Researcher: The target is the SseB protein N-terminal domain-containing protein from Actinomycetes.

Target sequence: MSYSLGFYRFLDGEPAKPDMDVVRAVLSPCDAAPEKAAEDDTEFWIRAADGSEAEVFVFDSGIGVERPQAGDVWKIIIDLADRLGAGIVIPDGTLLCREDMRGHLPEGLEIDAVFVPEITLEVFERVAGPFSPPLT

Starting minibinder: MSEEERFEAKKKLLNMMLSGGLAKNVRIMIRIGGYKTEEEFEKDPAYQKAVDIKDEYFKRFENGEITFAEAHQGFNERMDELVEEYEKEQ

Backbone model:
């Protein structure tokens, strides 16, 4: 069973393109398949020091994270979301996002949003609850 | 916020996620099939199959037949199956 997450940042109710300088800064150092990233900067196959891996896909509207393995790669993934200022969509439709996203969400999403000062792995696990995959 | 506004926002969010998943799986199948462009791949029956999967799960969510989680997970499972089948056929 594959697991996937979406990271989205909103400005005035609309999805914003991810800051590619941040994407490259976080992902390029751990890119296990740099030939793919060098071609179009829209895909990264990342590997953490403990060998855990994930695939990251970049779109105009946000980021998809696919098949994150249990392990240190989760630190990289969550750091990416936090540094982008992006909300993480939990599989039940809950949006975990930073406080500075307040007021920028599409109308209706604030009811199911969880606002935190910083997106951390601990916060993600707590908010996702039964919808969290094995992180370690 | 009204329940209607909340549900419309969830539909928009799901559509964003499924559209991203569609785009990802299309990119993967373009590579498997050896196509040079997305325009060329759009003539492959697998393209319409992928679009139909997205439309099916979005419609089922829109109609209240499945939850957000069920739509997202079901879509991902069906896309994985399509891509796996596509790879075997090449």
């Amino acid at each position: 069973m594959s697991y996937s997450l979406g990271f989205y940042r909103f400005l005035d109710g609309e999805p914003a393109k991810p800051d590619m300088d941040v994407v490259r800064a976080v992902l390029s150092p751990c890119d296990a398949a740099p030939e793919k990233a060098a071609e179009d900067d829209t895909e990264f196959w990342i590997r953490a020091a403990d060998g855990s891996e994930a695939e990251v896909f970049v779109f105009d509207s946000g980021i998809g994270v696919e098949r994150p393995q249990a392990g240190d790669v989760w630190k990289i993934i969550i750091d990416l979301a936090d540094r982008l200022g992006a909300g993480i969509v939990i599989p039940d439709g809950t949006l975990l996002c930073r406080e500075d996203m307040r007021g920028h969400l599409p109308e209706g999403l604030e009811i199911d949003a969880v606002f935190v000062p910083e997106i951390t792995l601990e916060v993600f696990e707590r908010v996702a609850g039964p919808f969290s995959p094995p992180l370690t | 916020m009204s329940e209607e506004e909340r549900f419309e926002a969830k539909k928009k969010l799901l559509n964003m996620m499924l559209s991203g998943g569609l785009a990802k799986n299309v990119r993967i199948m373009i590579r498997i099939g050896g196509y040079k462009t997305e325009e060329e791949f759009e003539k492959d029956p697998a393209y319409q199959k992928a679009v139909d999967i997205k439309d099916e799960y979005f419609k089922r969510f829109e109609n209240g037949e499945i939850t957000f989680a069920e739509a997202h997970q079901g879509f991902n499972e069906r896309m994985d199956e399509l891509v796996e089948e596509y790879e075997k056929e090449q």

Modeller: The structures and binding effects described here, however plausible, are computed rather than measured.

Researcher: Does the E5K/K10R/R27N/R31E candidate bind more tightly or more loosely than the starting design?

Modeller: Neither; it is predicted to bind about as well, so the starting design stays. Binder K5 gains a salt bridge to target E107, and R10 keeps the one to target D112. However, N27 loses arginine's hydrogen bonds to the target backbone at T42 and V58, and E31 loses the bridge to target E43. Gains and losses may cancel.

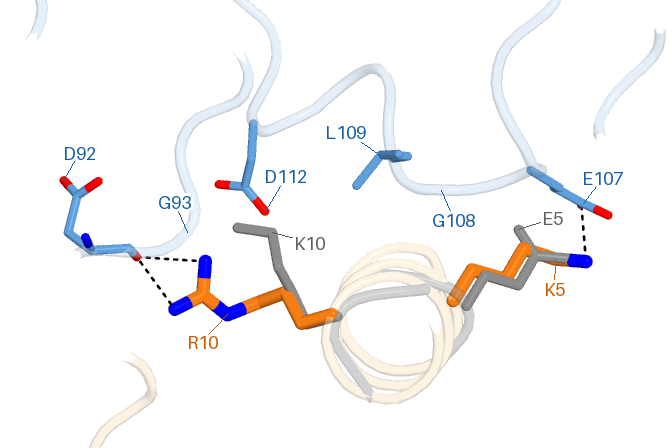
K10R and E5K near target D92, E107 and D112, with old side chains gray, new ones orange and target residues blue. In every panel, a dashed line is a polar contact in that particular model; the description keeps to bonds found in a majority of the models.

Researcher: I'm worried E5K alone might wreck binding. Should I be?

Modeller: No, it is predicted to enhance it, giving the best design so far. The glutamate in the binder's first helix sits close to target E107, another negative charge. Lysine rests against E107 and forms a salt bridge, probably turning repulsion into attraction, although binder M1 loses contact with target G108 and I111.

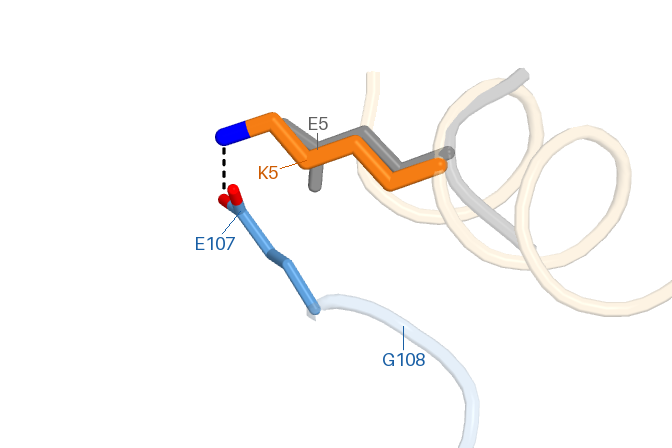
E5K beside target E107 and G108.

Researcher: How does M1P/H72F affect the thermodynamic favourability of binding?

Modeller: It goes up in the prediction, and both mutations carry forward. At the binder's N-terminus, proline restores the contacts with target G108 and I111. In helix 4, F72 trades histidine's hydrogen bond to target S4 for packing against S4 and P91. Added nonpolar contact may explain the gain, but neither mutation can be credited alone.

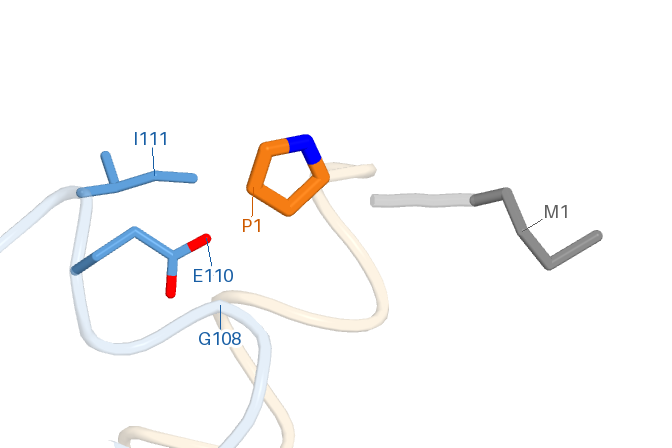
M1P near target G108 and I111, with the old binder laid onto the new pose.

Researcher: Where does A69L land relative to the best design so far?

Modeller: On par, as modelled, so it is not kept. Alanine in binder helix 4 touches target F131 and makes a backbone hydrogen bond with target P91. Leucine lies against P91, D92 and F131 but loses that bond, perhaps an even trade.

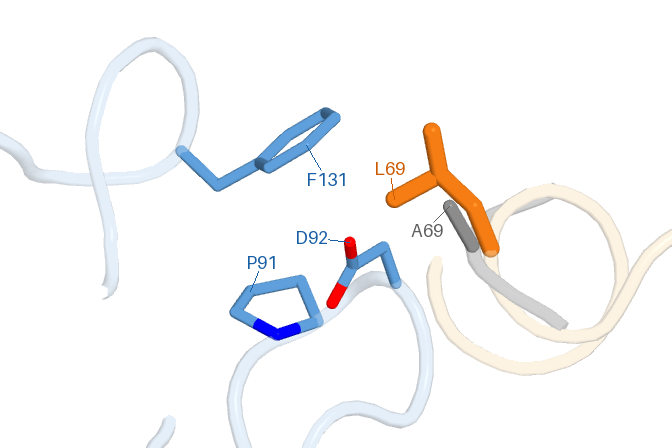
A69L beside target P91, D92 and F131.

Researcher: What is your verdict on D80E: a help, a hindrance or neither?

Modeller: Neither, by prediction, so the design is unchanged. The longer acid in binder helix 4 keeps the salt bridge to target R67 but gives up the hydrogen bond to target S2, which seems to matter little.

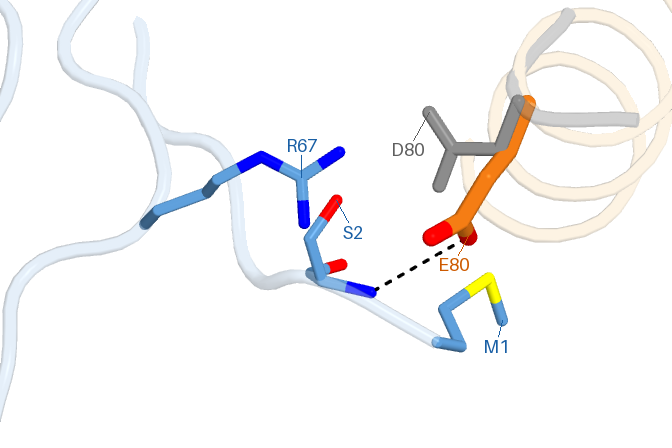
D80E near target S2 and R67.

Researcher: If M16I/A23E were built, would it beat the best design so far?

Modeller: Probably not; they are predicted to be even, and the pair is set aside. In binder helix 1, isoleucine covers target Y8, F10 and P15 as methionine does, though a backbone hydrogen bond to Y8 goes. Binder E23 touches target F59 just as alanine does, without finding a partner for its charge.

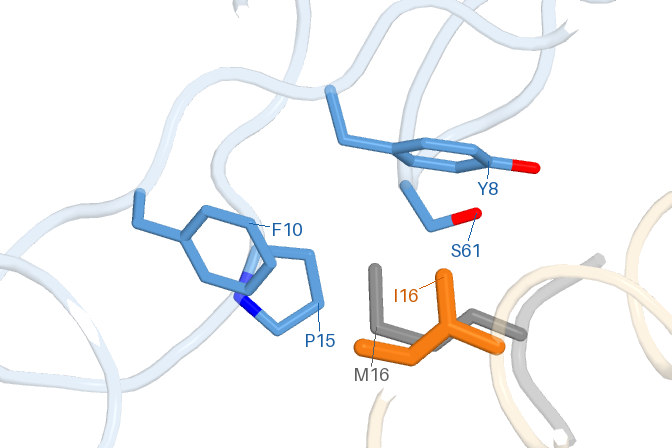
M16I against target Y8, F10 and P15.

Researcher: Does M16I/G20D/A69L/D80E bind more tightly or more loosely?

Modeller: More tightly, in the prediction, and it becomes the best design so far. Binder G20 only grazes target F59, whereas aspartate rests on it and hydrogen-bonds to target Y8 and S61. Binder I16 keeps its hydrophobic patch, L69 lies against target P91 and F131, and E80 holds target S2 while losing R67.

The other three mutations appear in earlier candidates without a gain, so D20's new bonds are a plausible explanation. No candidate isolates it, however, and the credit belongs to the combination.

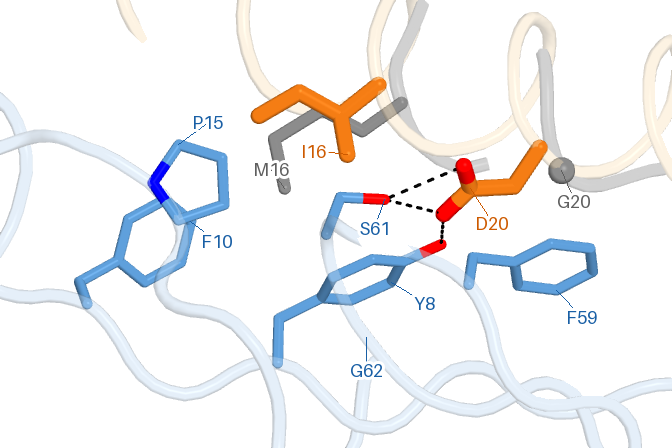
M16I and G20D near target Y8, F10, P15, F59 and S61.

Researcher: Should I worry that R27I/N76H might wreck binding?

Modeller: No, predicted binding stays level, and neither mutation is adopted. Binder I27 gives up arginine's hydrogen bonds to the target backbone and its contact with target F59. In helix 4, H76 reaches further than asparagine, touching target M1 and hydrogen-bonding to target S2. One helix may recover what the other loses.

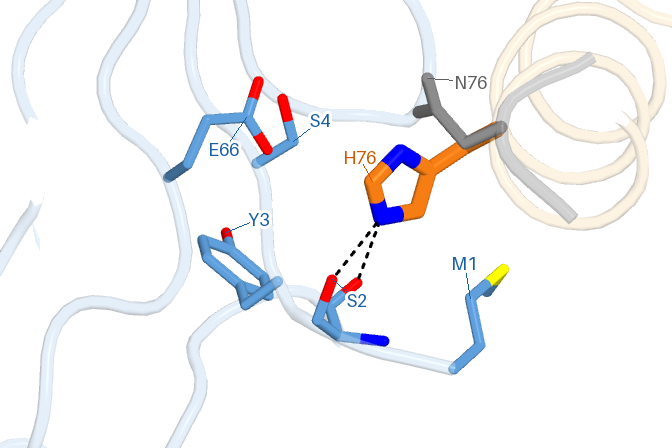
N76H near target M1, S2 and S4.

Researcher: What does A9N/K24L do to the favourability of binding?

Modeller: It goes down sharply in the prediction, so the pair is rejected. Binder A9 fits against target G108 and L109; asparagine instead meets target P106 and the backbone of E107. Nearby, binder K12 loses its hold on target G13, E14 and P106. Binder L24 still touches target F57, F59 and E66 but cannot form lysine's salt bridge.

A larger, polar residue at position 9 may disturb a close fit, though this pair alone cannot separate the causes.

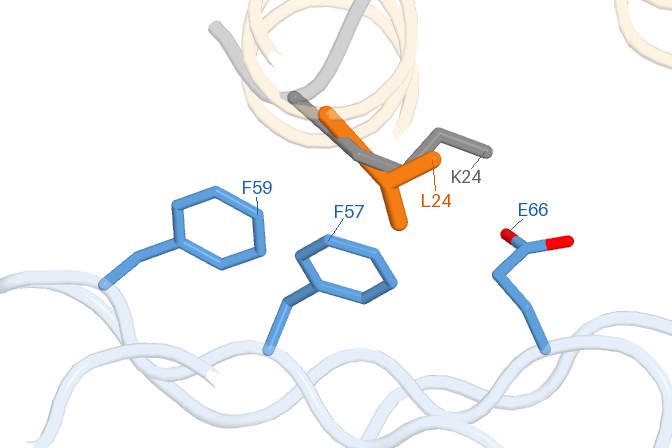
K24L beside target F57, F59 and E66.

Researcher: Where does K24I land against the best design so far?

Modeller: On par in the prediction, so lysine stays. Isoleucine also keeps the contacts with target F57, F59 and E66 while losing the salt bridge, and binder R27 gains a bridge to target E43. The bridge at position 24 thus looks dispensable. That casts suspicion on A9N in the previous candidate, although leucine and isoleucine differ in shape.

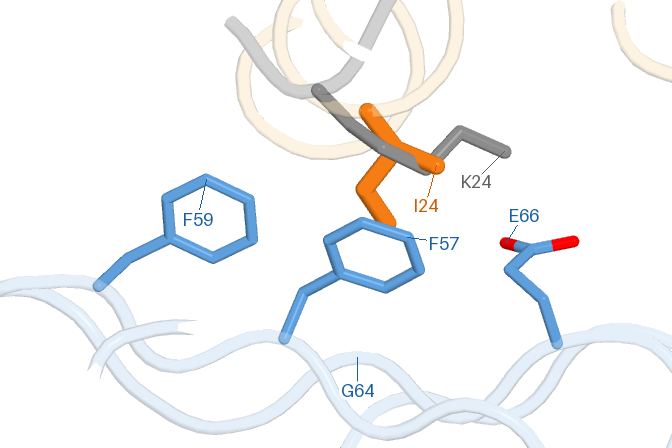
K24I beside target F57, F59 and E66.

Researcher: Is E80M a help, a hindrance or neither?

Modeller: Neither, as computed, and it is not carried forward. Methionine loses glutamate's hydrogen bond to target S2 and makes no lasting contact of its own, again suggesting that binder position 80 contributes little.

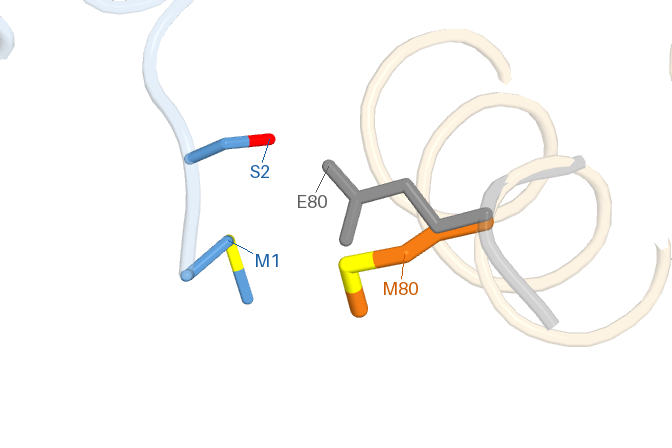
E80M near target M1 and S2.

Researcher: Assuming F72E were built, would it outdo the best design so far?

Modeller: Probably not; the prediction has them even, so F72 remains. Glutamate gives up the ring's packing against target S4 and P91 and only brushes S4. Binder N76 regains a hydrogen bond to S4, which may compensate.

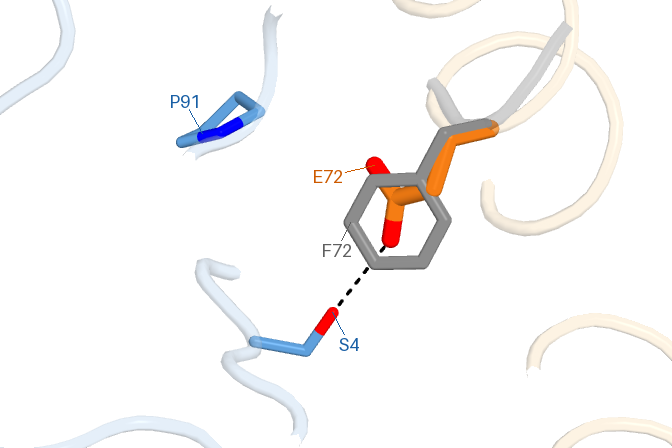
F72E beside target S4 and P91.

Researcher: Is binding tighter or looser with R6K/I16K/D20F/F72R?

Modeller: It is predicted to be far looser, and the candidate is dropped. Binder K6 lacks arginine's salt bridge to target D112. K16 puts a charge by a hydrophobic patch, keeping target Y8 but losing F10 and P15. F20 adds packing but forfeits the hydrogen bonds to target Y8 and S61, while R72 swaps packing for hydrogen bonds to target S4 and I90.

Binder K12 also loses target G13 and E14. Several of these losses could contribute, and no single mutation can be blamed.

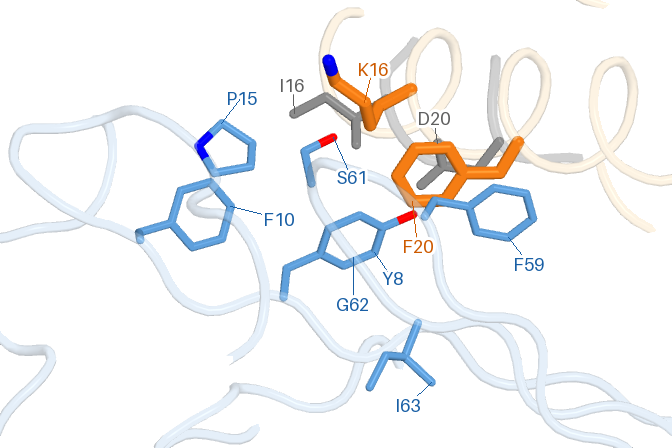
D20F and I16K near target Y8, F10, P15, F59 and S61.

Researcher: I'm worried K24R might damage binding. Should I be?

Modeller: No, it is predicted to leave binding alone, and the design keeps K24. Arginine offers a similar long, positive side chain, lying across target F57 and F59 and preserving the salt bridge to target E66.

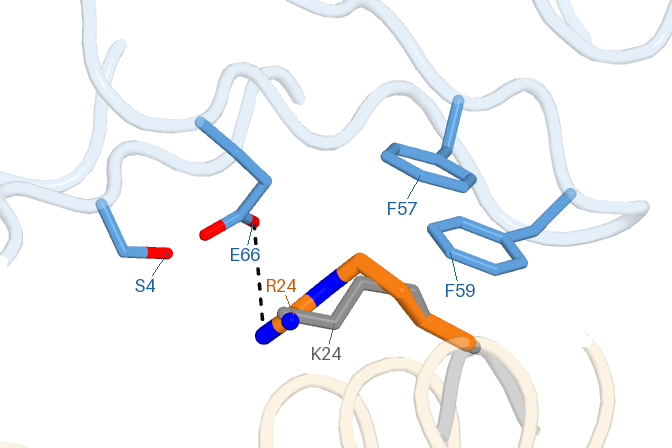
K24R beside target F57, F59 and E66.

Researcher: How does the favourability of binding respond to F68Y/E80V?

Modeller: It is essentially unaffected in the model, so neither is kept. In binder helix 4, tyrosine retains phenylalanine's contacts with target D92 and G93 and exchanges V89 for P91. Binder V80 cannot make glutamate's hydrogen bond to target S2. Either aromatic ring seems to suit position 68.

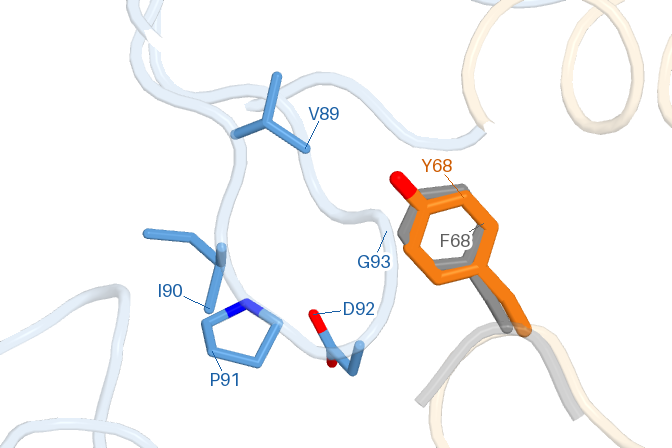
F68Y near target V89, P91, D92 and G93.

Researcher: Where does E77K land relative to the best design so far?

Modeller: On par, by prediction, so E77 stays. This glutamate in binder helix 4 leans on target M1, which lysine hardly reaches. Neither forms a salt bridge with the target, which may be why reversing the charge matters so little.

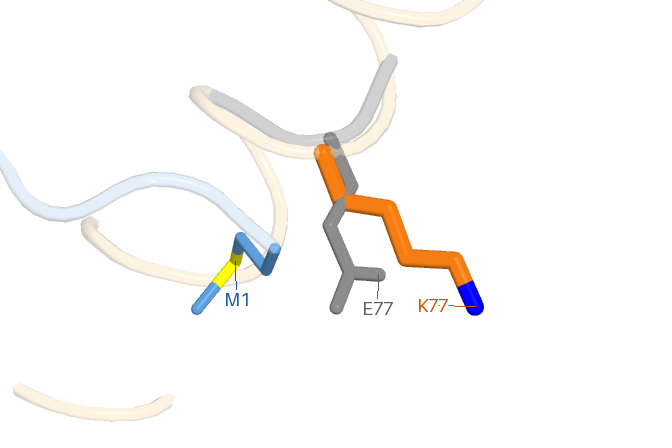
E77K near target M1.

Researcher: Which design is best overall?

Modeller: The one carrying M1P/E5K/M16I/G20D/A69L/H72F/D80E. It is predicted to bind far better than the starting design, with a confidently modelled interface.

Final sequence: PSEEKRFEAKKKLLNIMLSDGLAKNVRIMIRIGGYKTEEEFEKDPAYQKAVDIKDEYFKRFENGEITFLEAFQGFNERMEELVEEYEKEQ

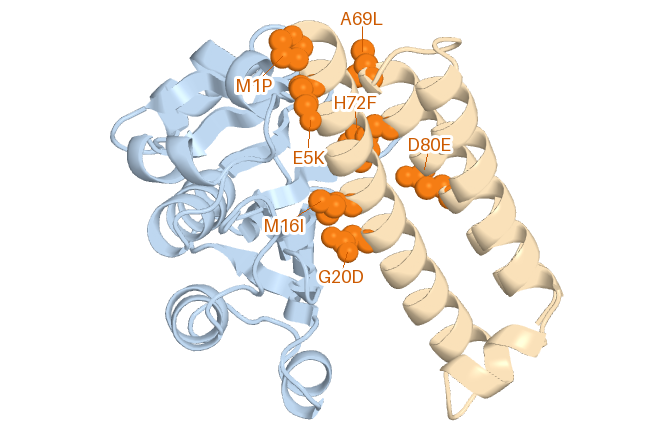
The final complex, with the target pale blue, the binder pale orange and side chains that differ from the start as orange spheres.

Researcher: What does this target want from a binder?

Modeller: The predictions favour a first helix that presents positive side chains to the target's acids: binder K5 to E107, R6 and K10 to D112, and K12 to E14. Only K5's benefit is shown in isolation. They also favour hydrophobic residues at binder positions 13, 16 and 17, over target Y8, F10, P15, V89 and L109. A small residue at binder 9 and a hydrogen-bonding aspartate at 20, facing target Y8 and S61, appear preferable, though that evidence comes from combined mutations.

Binder position 24 seems to need a side chain that covers target F57 and F59, with lysine, arginine and isoleucine about equal. In helix 4, binder F68, L69 and F72 cover the target's V89 to G93 stretch, but each tolerates some substitution, as do positions 77 and 80.

The predictions argue against an acid facing target E107, and against the combinations A9N/K24L and R6K/I16K/D20F/F72R. Both combinations also cost the unmutated binder K12 its bonds to the target, so the contacts around a mutation deserve as much attention as its own.